Designing a minibinder against a bacterial peptidase A2 domain

The target is a bacterial protein containing a peptidase A2 domain, and the binder is a 93-residue miniprotein. All structures and outcomes here are computed, and none has been tested in the laboratory.

Target sequence: MTRLVFSYIEQKHPVFGTVNRPLIKIAFYYERFGKWLSIGKLLVDTGADISVIPLPFGQILITDIELGQPIQLGGVLSSNLMANAFVHRVKARIGDHIFEVPVAVSMSSKIPPIFGRQEALDQFMVSFVHGKELILEI

Starting binder: NDIFKNAEEVEALYDAIMAKHDLSKVDANIVKVAMQTIKGQPFGNLSPNAVRMGEVMKQIVAAETPEERERLLKELRRALMSEYGMYFEGDEQ

In silico complex, binder last:
């Protein structure tokens, strides 16, 4: 019975001048301080099997990154192949909805944070509305 | 701006902090990530937060009381988090 609405965020684009992107804020539980640590802009990406955070985020959030499950993140034709990542299960919150989610901590600092499908988007009915809003419904 | 000439200067500053202070694992990791962040940027054109991180690291070497060290480490963490667009809930205004 949860319905979350996120306005897209406008960003500059070399071809279109600006585009609107489905970037959402997600809080992750920072166990060391017992507080919620927000990441302001994660790309909602139905093409991603797993959520991904870049190395500096993981170094702050996760104790002992390399103890996670090793995974090879796939590359696309036009971008760099991800070298290695490590999967950790973390507590996340969107609005008042708290859930455990597998997150791949990339060994790269250059990848954007991504909210993917497994135990993440797959919990919701997801609506992309006119390039203006993202709606997540449970 | 010109706070560091090269990677070796940042590494020496990190080493000096770690030699002077007996930091918790959490605080030691924050100092390490700050060093790595600065090293990943072009010297002479560091971001404002990276400049601030370097300034705070220099002050941590000079810190003489636990209270000042704690304050500076908190400031370092805040600059690092800001560089990456991270914040504790309740701090956003």
């Amino acid at each position: 019975m949860t319905r979350l609405v996120f306005s897209y965020i406008e960003q500059k684009h070399p071809v279109f001048g600006t585009v609107n992107r489905p970037l959402i804020k997600i809080a992750f539980y920072y166990e060391r301080f017992g507080k919620w640590l927000s990441i302001g802009k994660l790309l909602v990406d139905t093409g991603a099997d797993i959520s991904v955070i870049p190395l500096p985020f993981g170094q702050i959030l996760i104790t002992d990154i390399e103890l996670g499950q090793p995974i090879q993140l796939g590359g696309v034709l036009s971008s760099n192949l991800m070298a290695n990542a490590f999967v950790h299960r973390v507590k996340a919150r969107i609005g008042d909805h708290i859930f455990e989610v597998p997150v791949a901590v990339s060994m790269s600092s250059k990848i954007p944070p991504i909210f993917g499908r497994q135990e993440a988007l797959d919990q919701f009915m997801v609506s992309f509305v006119h390039g203006k809003e993202l709606i997540l419904e449970i | 701006n010109d706070i560091f000439k090269n990677a070796e200067e940042v590494e020496a500053l990190y080493d000096a902090i770690m030699a002077k202070h007996d930091l918790s694992k959490v605080d030691a990791n924050i100092v390490k990530v700050a060093m790595q962040t600065i090293k990943g940027q072009p010297f002479g054109n560091l971001s404002p937060n990276a400049v601030r991180m370097g300034e705070v690291m220099k002050q941590i070497v000079a810190a003489e009381t636990p209270e000042e060290r704690e304050r500076l480490l908190k400031e370092l963490r805040r600059a690092l988090m800001s560089e990456y667009g991270m914040y504790f809930e309740g701090d956003e205004q």

The site on the target combines nonpolar side chains (Y30, F33, L37, I39, P56, F57, I60), a strand running through W36 and S38, and polar residues such as R32, K35, Q59, D64 and R93. The binder meets it with helix 2, helix 4 and the loop that follows. Each variant is made from, and compared with, the best design so far.

What do Y87E and E92D do together? In the binder's loop, Y87 forms a backbone hydrogen bond with target S38, while E92 has no lasting contact.

Prediction: The pair is neutral and is not kept. E87 preserves the backbone bond and adds a salt bridge to target K25, while D92 stays free. The new charge pair may be too exposed to water to add much.

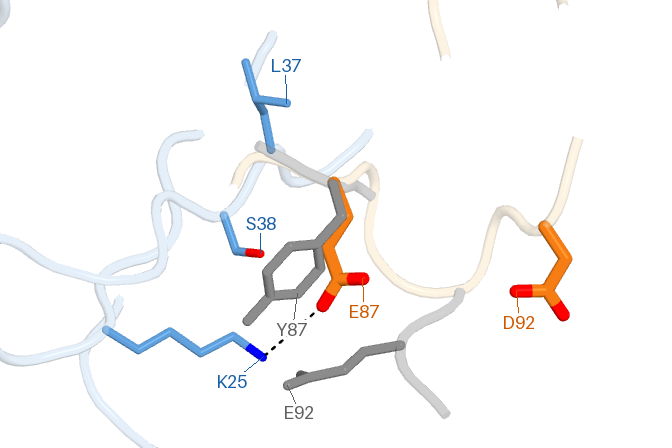
Y87E and E92D, with target K25, L37 and S38; old side chains are gray, new ones orange and target residues blue. In every panel, a dashed line is a polar contact in that particular model; the text counts only contacts that most of the models share.

How does N29H fare alongside F88M? N29, in helix 2, only grazes target Q59, and loop residue F88 rests against target Y30, F33, K35 and L37.

Prediction: The variant performs about the same in silico and is set aside. H29 lies against Q59 and hydrogen-bonds to its backbone, while M88 retains F33 and K35 but loses Y30 and L37. A gain and a loss may cancel.

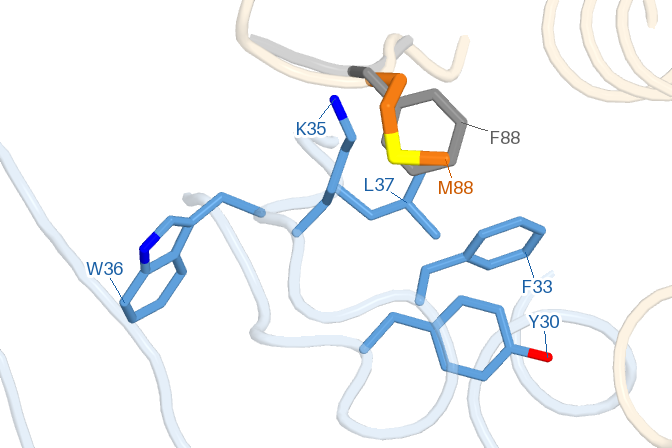
F88M, with target Y30, F33, K35 and L37.

What about F88L, which puts a smaller, branched side chain in place of the ring touching target Y30, F33, K35 and L37?

Prediction: The substitution is predicted to be beneficial and is carried forward. Leucine reaches the same target residues, so the contacts alone do not explain the gain. It may simply fit the space more comfortably.

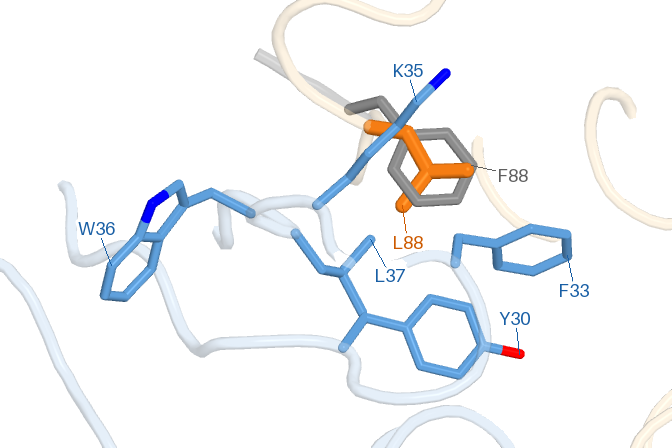
F88L, with target Y30, F33, K35 and L37.

Does E70D matter? E70 sits in helix 4 with no persistent target contact.

Prediction: The computed effect is negligible, and E70 stays. D70 is also unengaged, although binder E89 loses a hydrogen bond to target S38. Keeping the charge at a free position plausibly changes little.

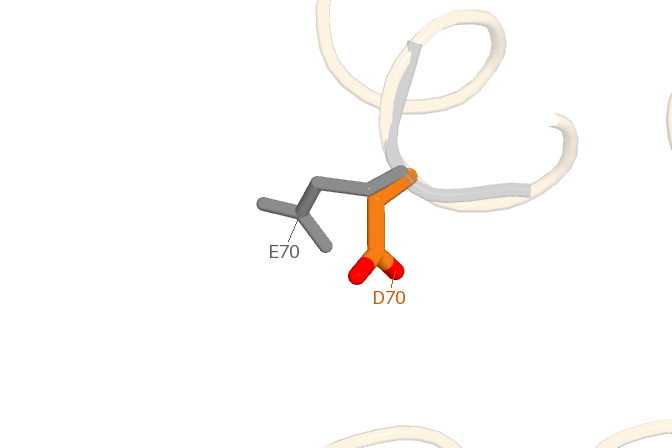
E70D, with the old binder overlaid on the new pose and no target residue near enough to draw.

What follows from V33Y, in helix 2, where valine sits against target P56 and Q59?

Prediction: The variant underperforms in silico and is dropped. Y33 reaches target P54, L55, P56, S108 and S109, but the binder shifts, separating its V26 from target R32, its R77 from F33 and its L80 from I60. The large ring seems to win new contacts at the expense of established ones.

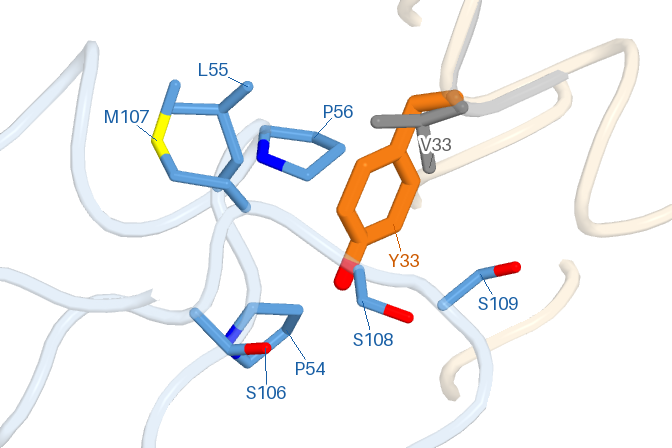
V33Y, with the old binder overlaid on the new pose, near target P54, L55, P56, S108 and S109.

How do N29E and E89S perform? N29 brushes target Q59. Loop residue E89 pairs backbones with target W36, touches its side chain, hydrogen-bonds to S38 and forms a salt bridge with R93.

Prediction: The predicted effect is strongly negative, and neither is kept. No reliable binding mode emerges. Serine cannot replace the salt bridge, and E29 might be repelled by target D64, but either substitution could be responsible.

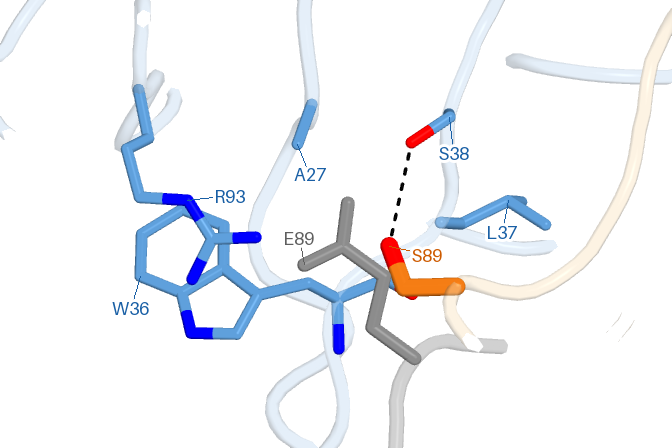
E89S, with target W36, L37, S38 and R93.

What is the effect of M81V, in helix 4, where methionine leans on target L37?

Prediction: It is predicted to diminish binding sharply, so M81 stays. The binder can no longer be placed with confidence. Valine is probably too short to fill the space beside L37.

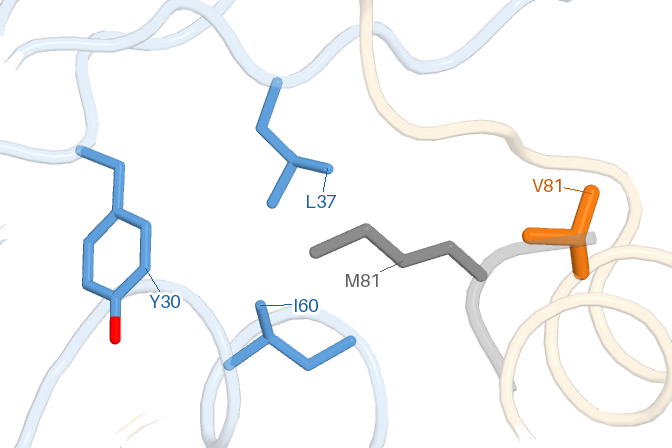
M81V, with target Y30, L37 and I60.

What happens with D91E, which lengthens a loop residue that has no stable target contact?

Prediction: The substitution is predicted to be neutral and is not adopted. E91 forms a salt bridge with target K35, but a charge pair on the binder's presumably flexible tail may be worth little.

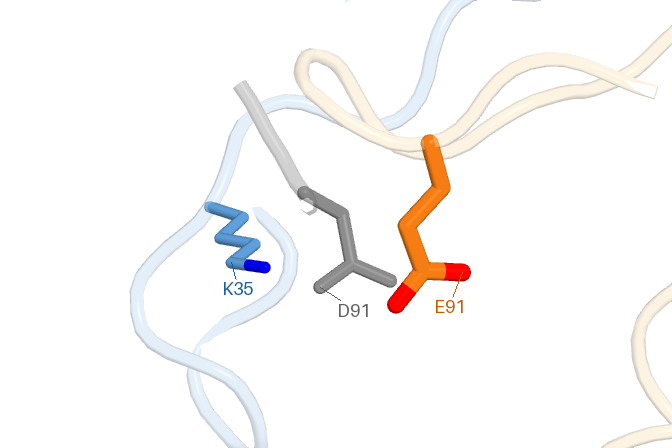
D91E, with target K35.

And if D91E is combined with N29Y? D91 is unengaged, and N29 makes only light contact with target Q59.

Prediction: This variant falls far behind in silico, has no dependable docked position and is discarded. Since D91E alone is neutral, N29Y is the likely cause. Tyrosine may be too large for a spot that accepts asparagine and, in an earlier pair, histidine.

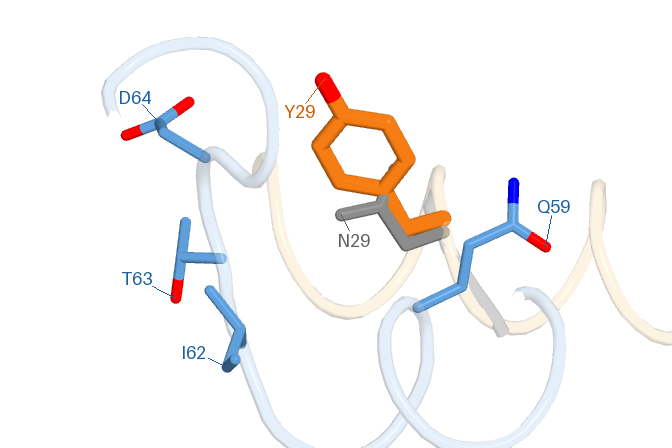
N29Y, overlaid on the earlier design's pose, with target Q59, I62, T63 and D64.

What does K32R bring to helix 2, where binder K32 holds no steady contact with the target?

Prediction: Predicted binding is essentially unchanged, and lysine stays. The arginine just skims target Q59, suggesting that this position lies at the margin of the interface.

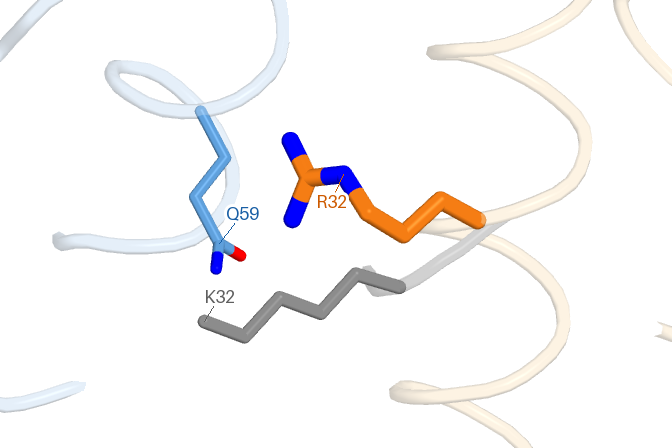
K32R, with target Q59.

How do M86Y and L88V fare? In the loop, M86 nestles among target L37, I39, F57 and I60, and L88 meets Y30, F33, K35 and L37.

Prediction: The pair is predicted to be highly deleterious and is rejected. The complex has no well-defined arrangement. Tyrosine may overfill one hydrophobic space while valine underfills the other, but their effects cannot be separated.

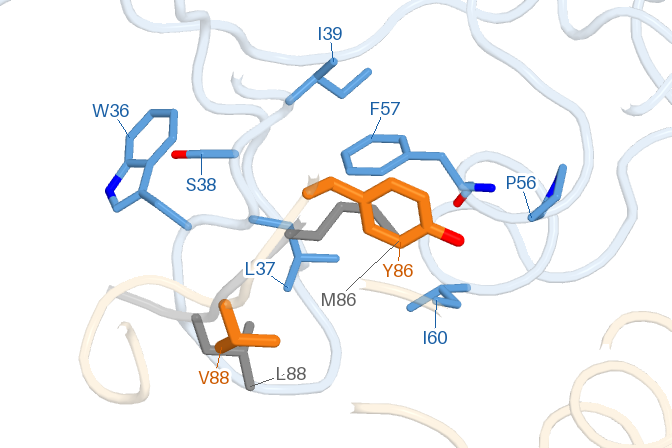
M86Y and L88V, with target L37, I39, F57 and I60.

What comes of V33E, which puts a charge where valine touches target P56 and Q59?

Prediction: The predicted effect is negative, so valine remains. E33 touches P56 and hydrogen-bonds to target S109 but leaves Q59. Elsewhere, binder M81 gains target I60 and binder L88 loses F33. Taken with V33Y, this suggests that position 33 suits a compact nonpolar residue.

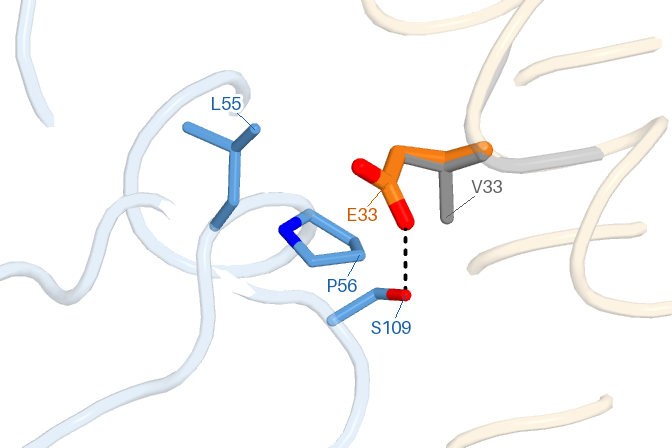
V33E, with the old binder overlaid on the new pose, near target L55, P56 and S109.

What do M86E and D91I do? M86 contacts target L37, I39, F57 and I60, whereas D91 has no regular partner.

Prediction: Modelled binding drops steeply, with no trustworthy placement of the binder, and both are dropped. Burying a carboxylate among hydrophobic residues is the likelier problem, although D91I is not tested alone.

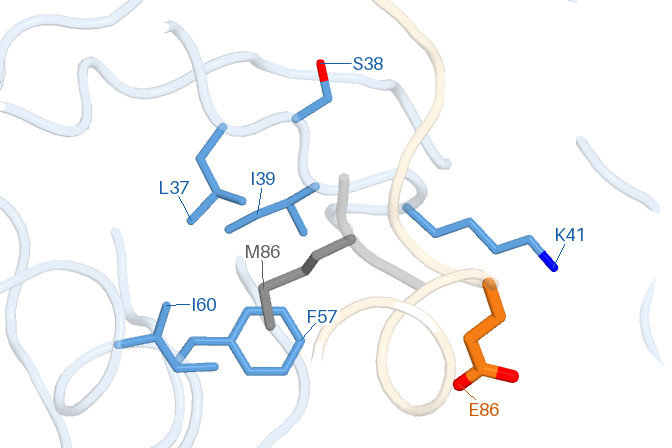
M86E, overlaid on the earlier design's pose, with target L37, I39, F57 and I60.

How does M81K perform, swapping the methionine against target L37 for a charged side chain of similar length?

Prediction: It underperforms badly in silico and is not kept. The binder's position becomes uncertain. Lysine has the reach, but its charge is probably costly against this nonpolar surface.

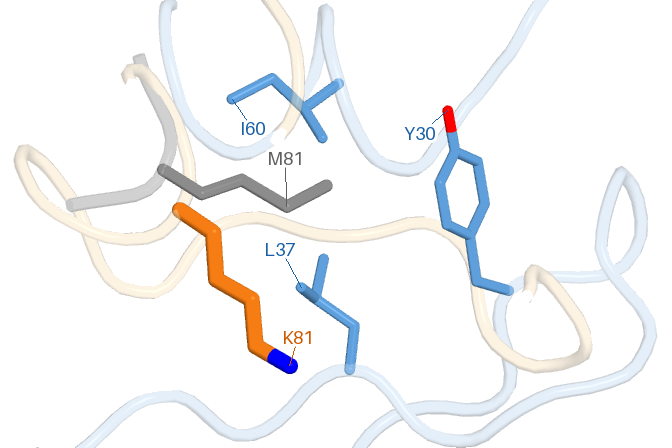
M81K, with target Y30, L37 and I60.

What about Y87V? At this stage Y87 hydrogen-bonds to target K25, lies against S38 and pairs with the S38 backbone.

Prediction: The variant outperforms its parent in silico and becomes the best design so far. V87 keeps only the backbone bond. Binder N29 gains a hydrogen bond to target R32 and binder M81 reaches I60. Binder E89 adds a bond to the W36 backbone but loses its hydrogen bond to S38 and its salt bridge to R93. Valine favors extended backbones, so it may steady the pairing with the target strand, which glutamate would do less well.

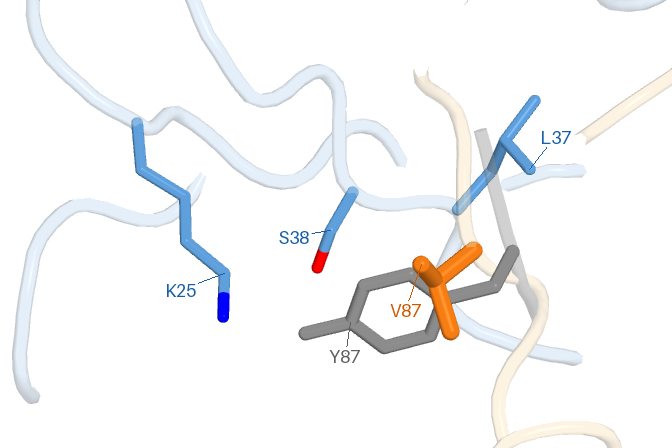
Y87V, with target K25, L37 and S38.

What is the result of R77F with M81I, both in helix 4? R77 lies against target F33, and M81 against L37 and I60.

Prediction: The pair is predicted to boost binding greatly, and both are carried forward. F77 contacts Y30, F33 and I60, while I81 retains L37 and I60. The binder shifts, bringing its K25 to target T63 and D64 and its D27 to R32, while its V26 leaves F33 and hydrogen bonds to R32 and Q59 are lost. An aromatic ring plausibly suits this patch better than a charged arginine, and isoleucine reaches slightly farther than valine. Neither substitution is tested alone, so the credit belongs to the pair.

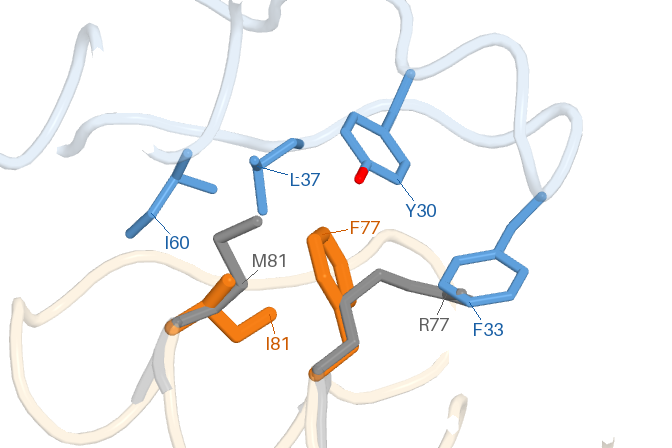
R77F and M81I, with the old binder overlaid on the new pose, near target Y30, F33, L37 and I60.

What does I30V do in helix 2, where isoleucine lightly touches target Y30 and I60?

Prediction: The substitution is predicted to be deleterious and is not kept. V30 still grazes Y30 but loses I60, while binder Q36 regains a hydrogen bond to target Q59. The missing methyl group may leave a small gap, though such light contacts do not fully explain the decline.

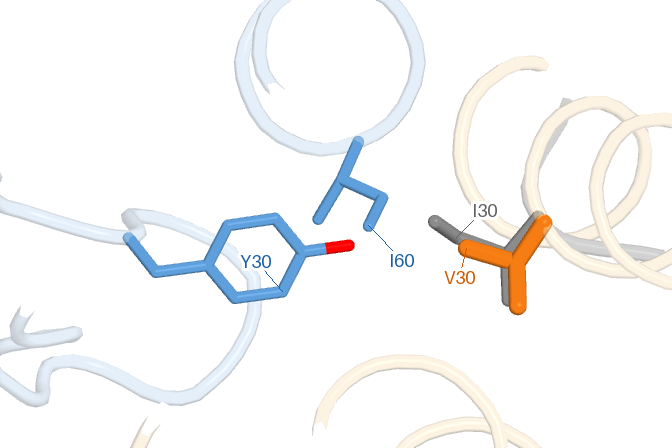
I30V, with target Y30 and I60.

The overall best design carries R77F, M81I, Y87V and F88L. It far outperforms the starting binder in silico, and its interface is predicted with confidence.

Final binder: NDIFKNAEEVEALYDAIMAKHDLSKVDANIVKVAMQTIKGQPFGNLSPNAVRMGEVMKQIVAAETPEERERLLKELFRALISEYGMVLEGDEQ

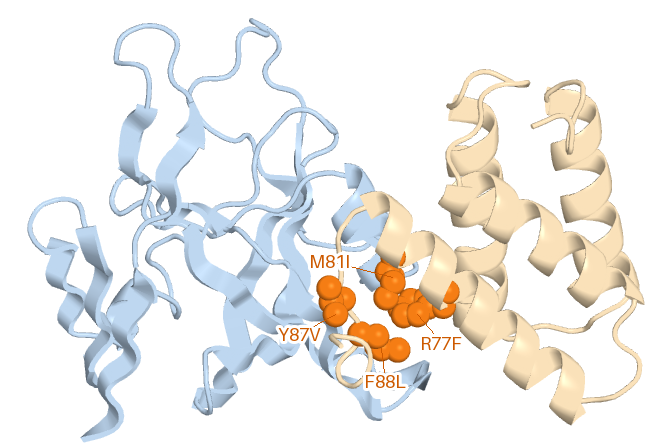
The final complex, with the target pale blue, the binder pale orange and side chains that differ from the start as orange spheres.

The predictions favor a well-fitted nonpolar face over target Y30, F33, L37, I39, P56, F57 and I60. Binder F77, L80, I81, Y84 and M86 supply it, with an aromatic ring at 77, an uncharged side chain larger than valine at 81 and methionine retained at 86. Isoleucine is preferred over valine at 30, and compact valine suits 33.

Along the target strand, the predictions favor backbone pairing of binder positions 87 and 89 with S38 and W36. The preferred residues are valine at 87, leucine at 88 (which finally rests on target K35) and glutamate retained at 89, whose salt bridge to R93 is present in the final model. At the rim, binder K25 pairs with target D64, and binder D27 and E70 with target R32, although the salt bridges added from positions 87 and 91 bring no predicted gain. The models argue against tyrosine at 29 or 33, charge at 33, 81 and probably 86, and shortening the side chains that reach the hydrophobic patch from 30 and 81.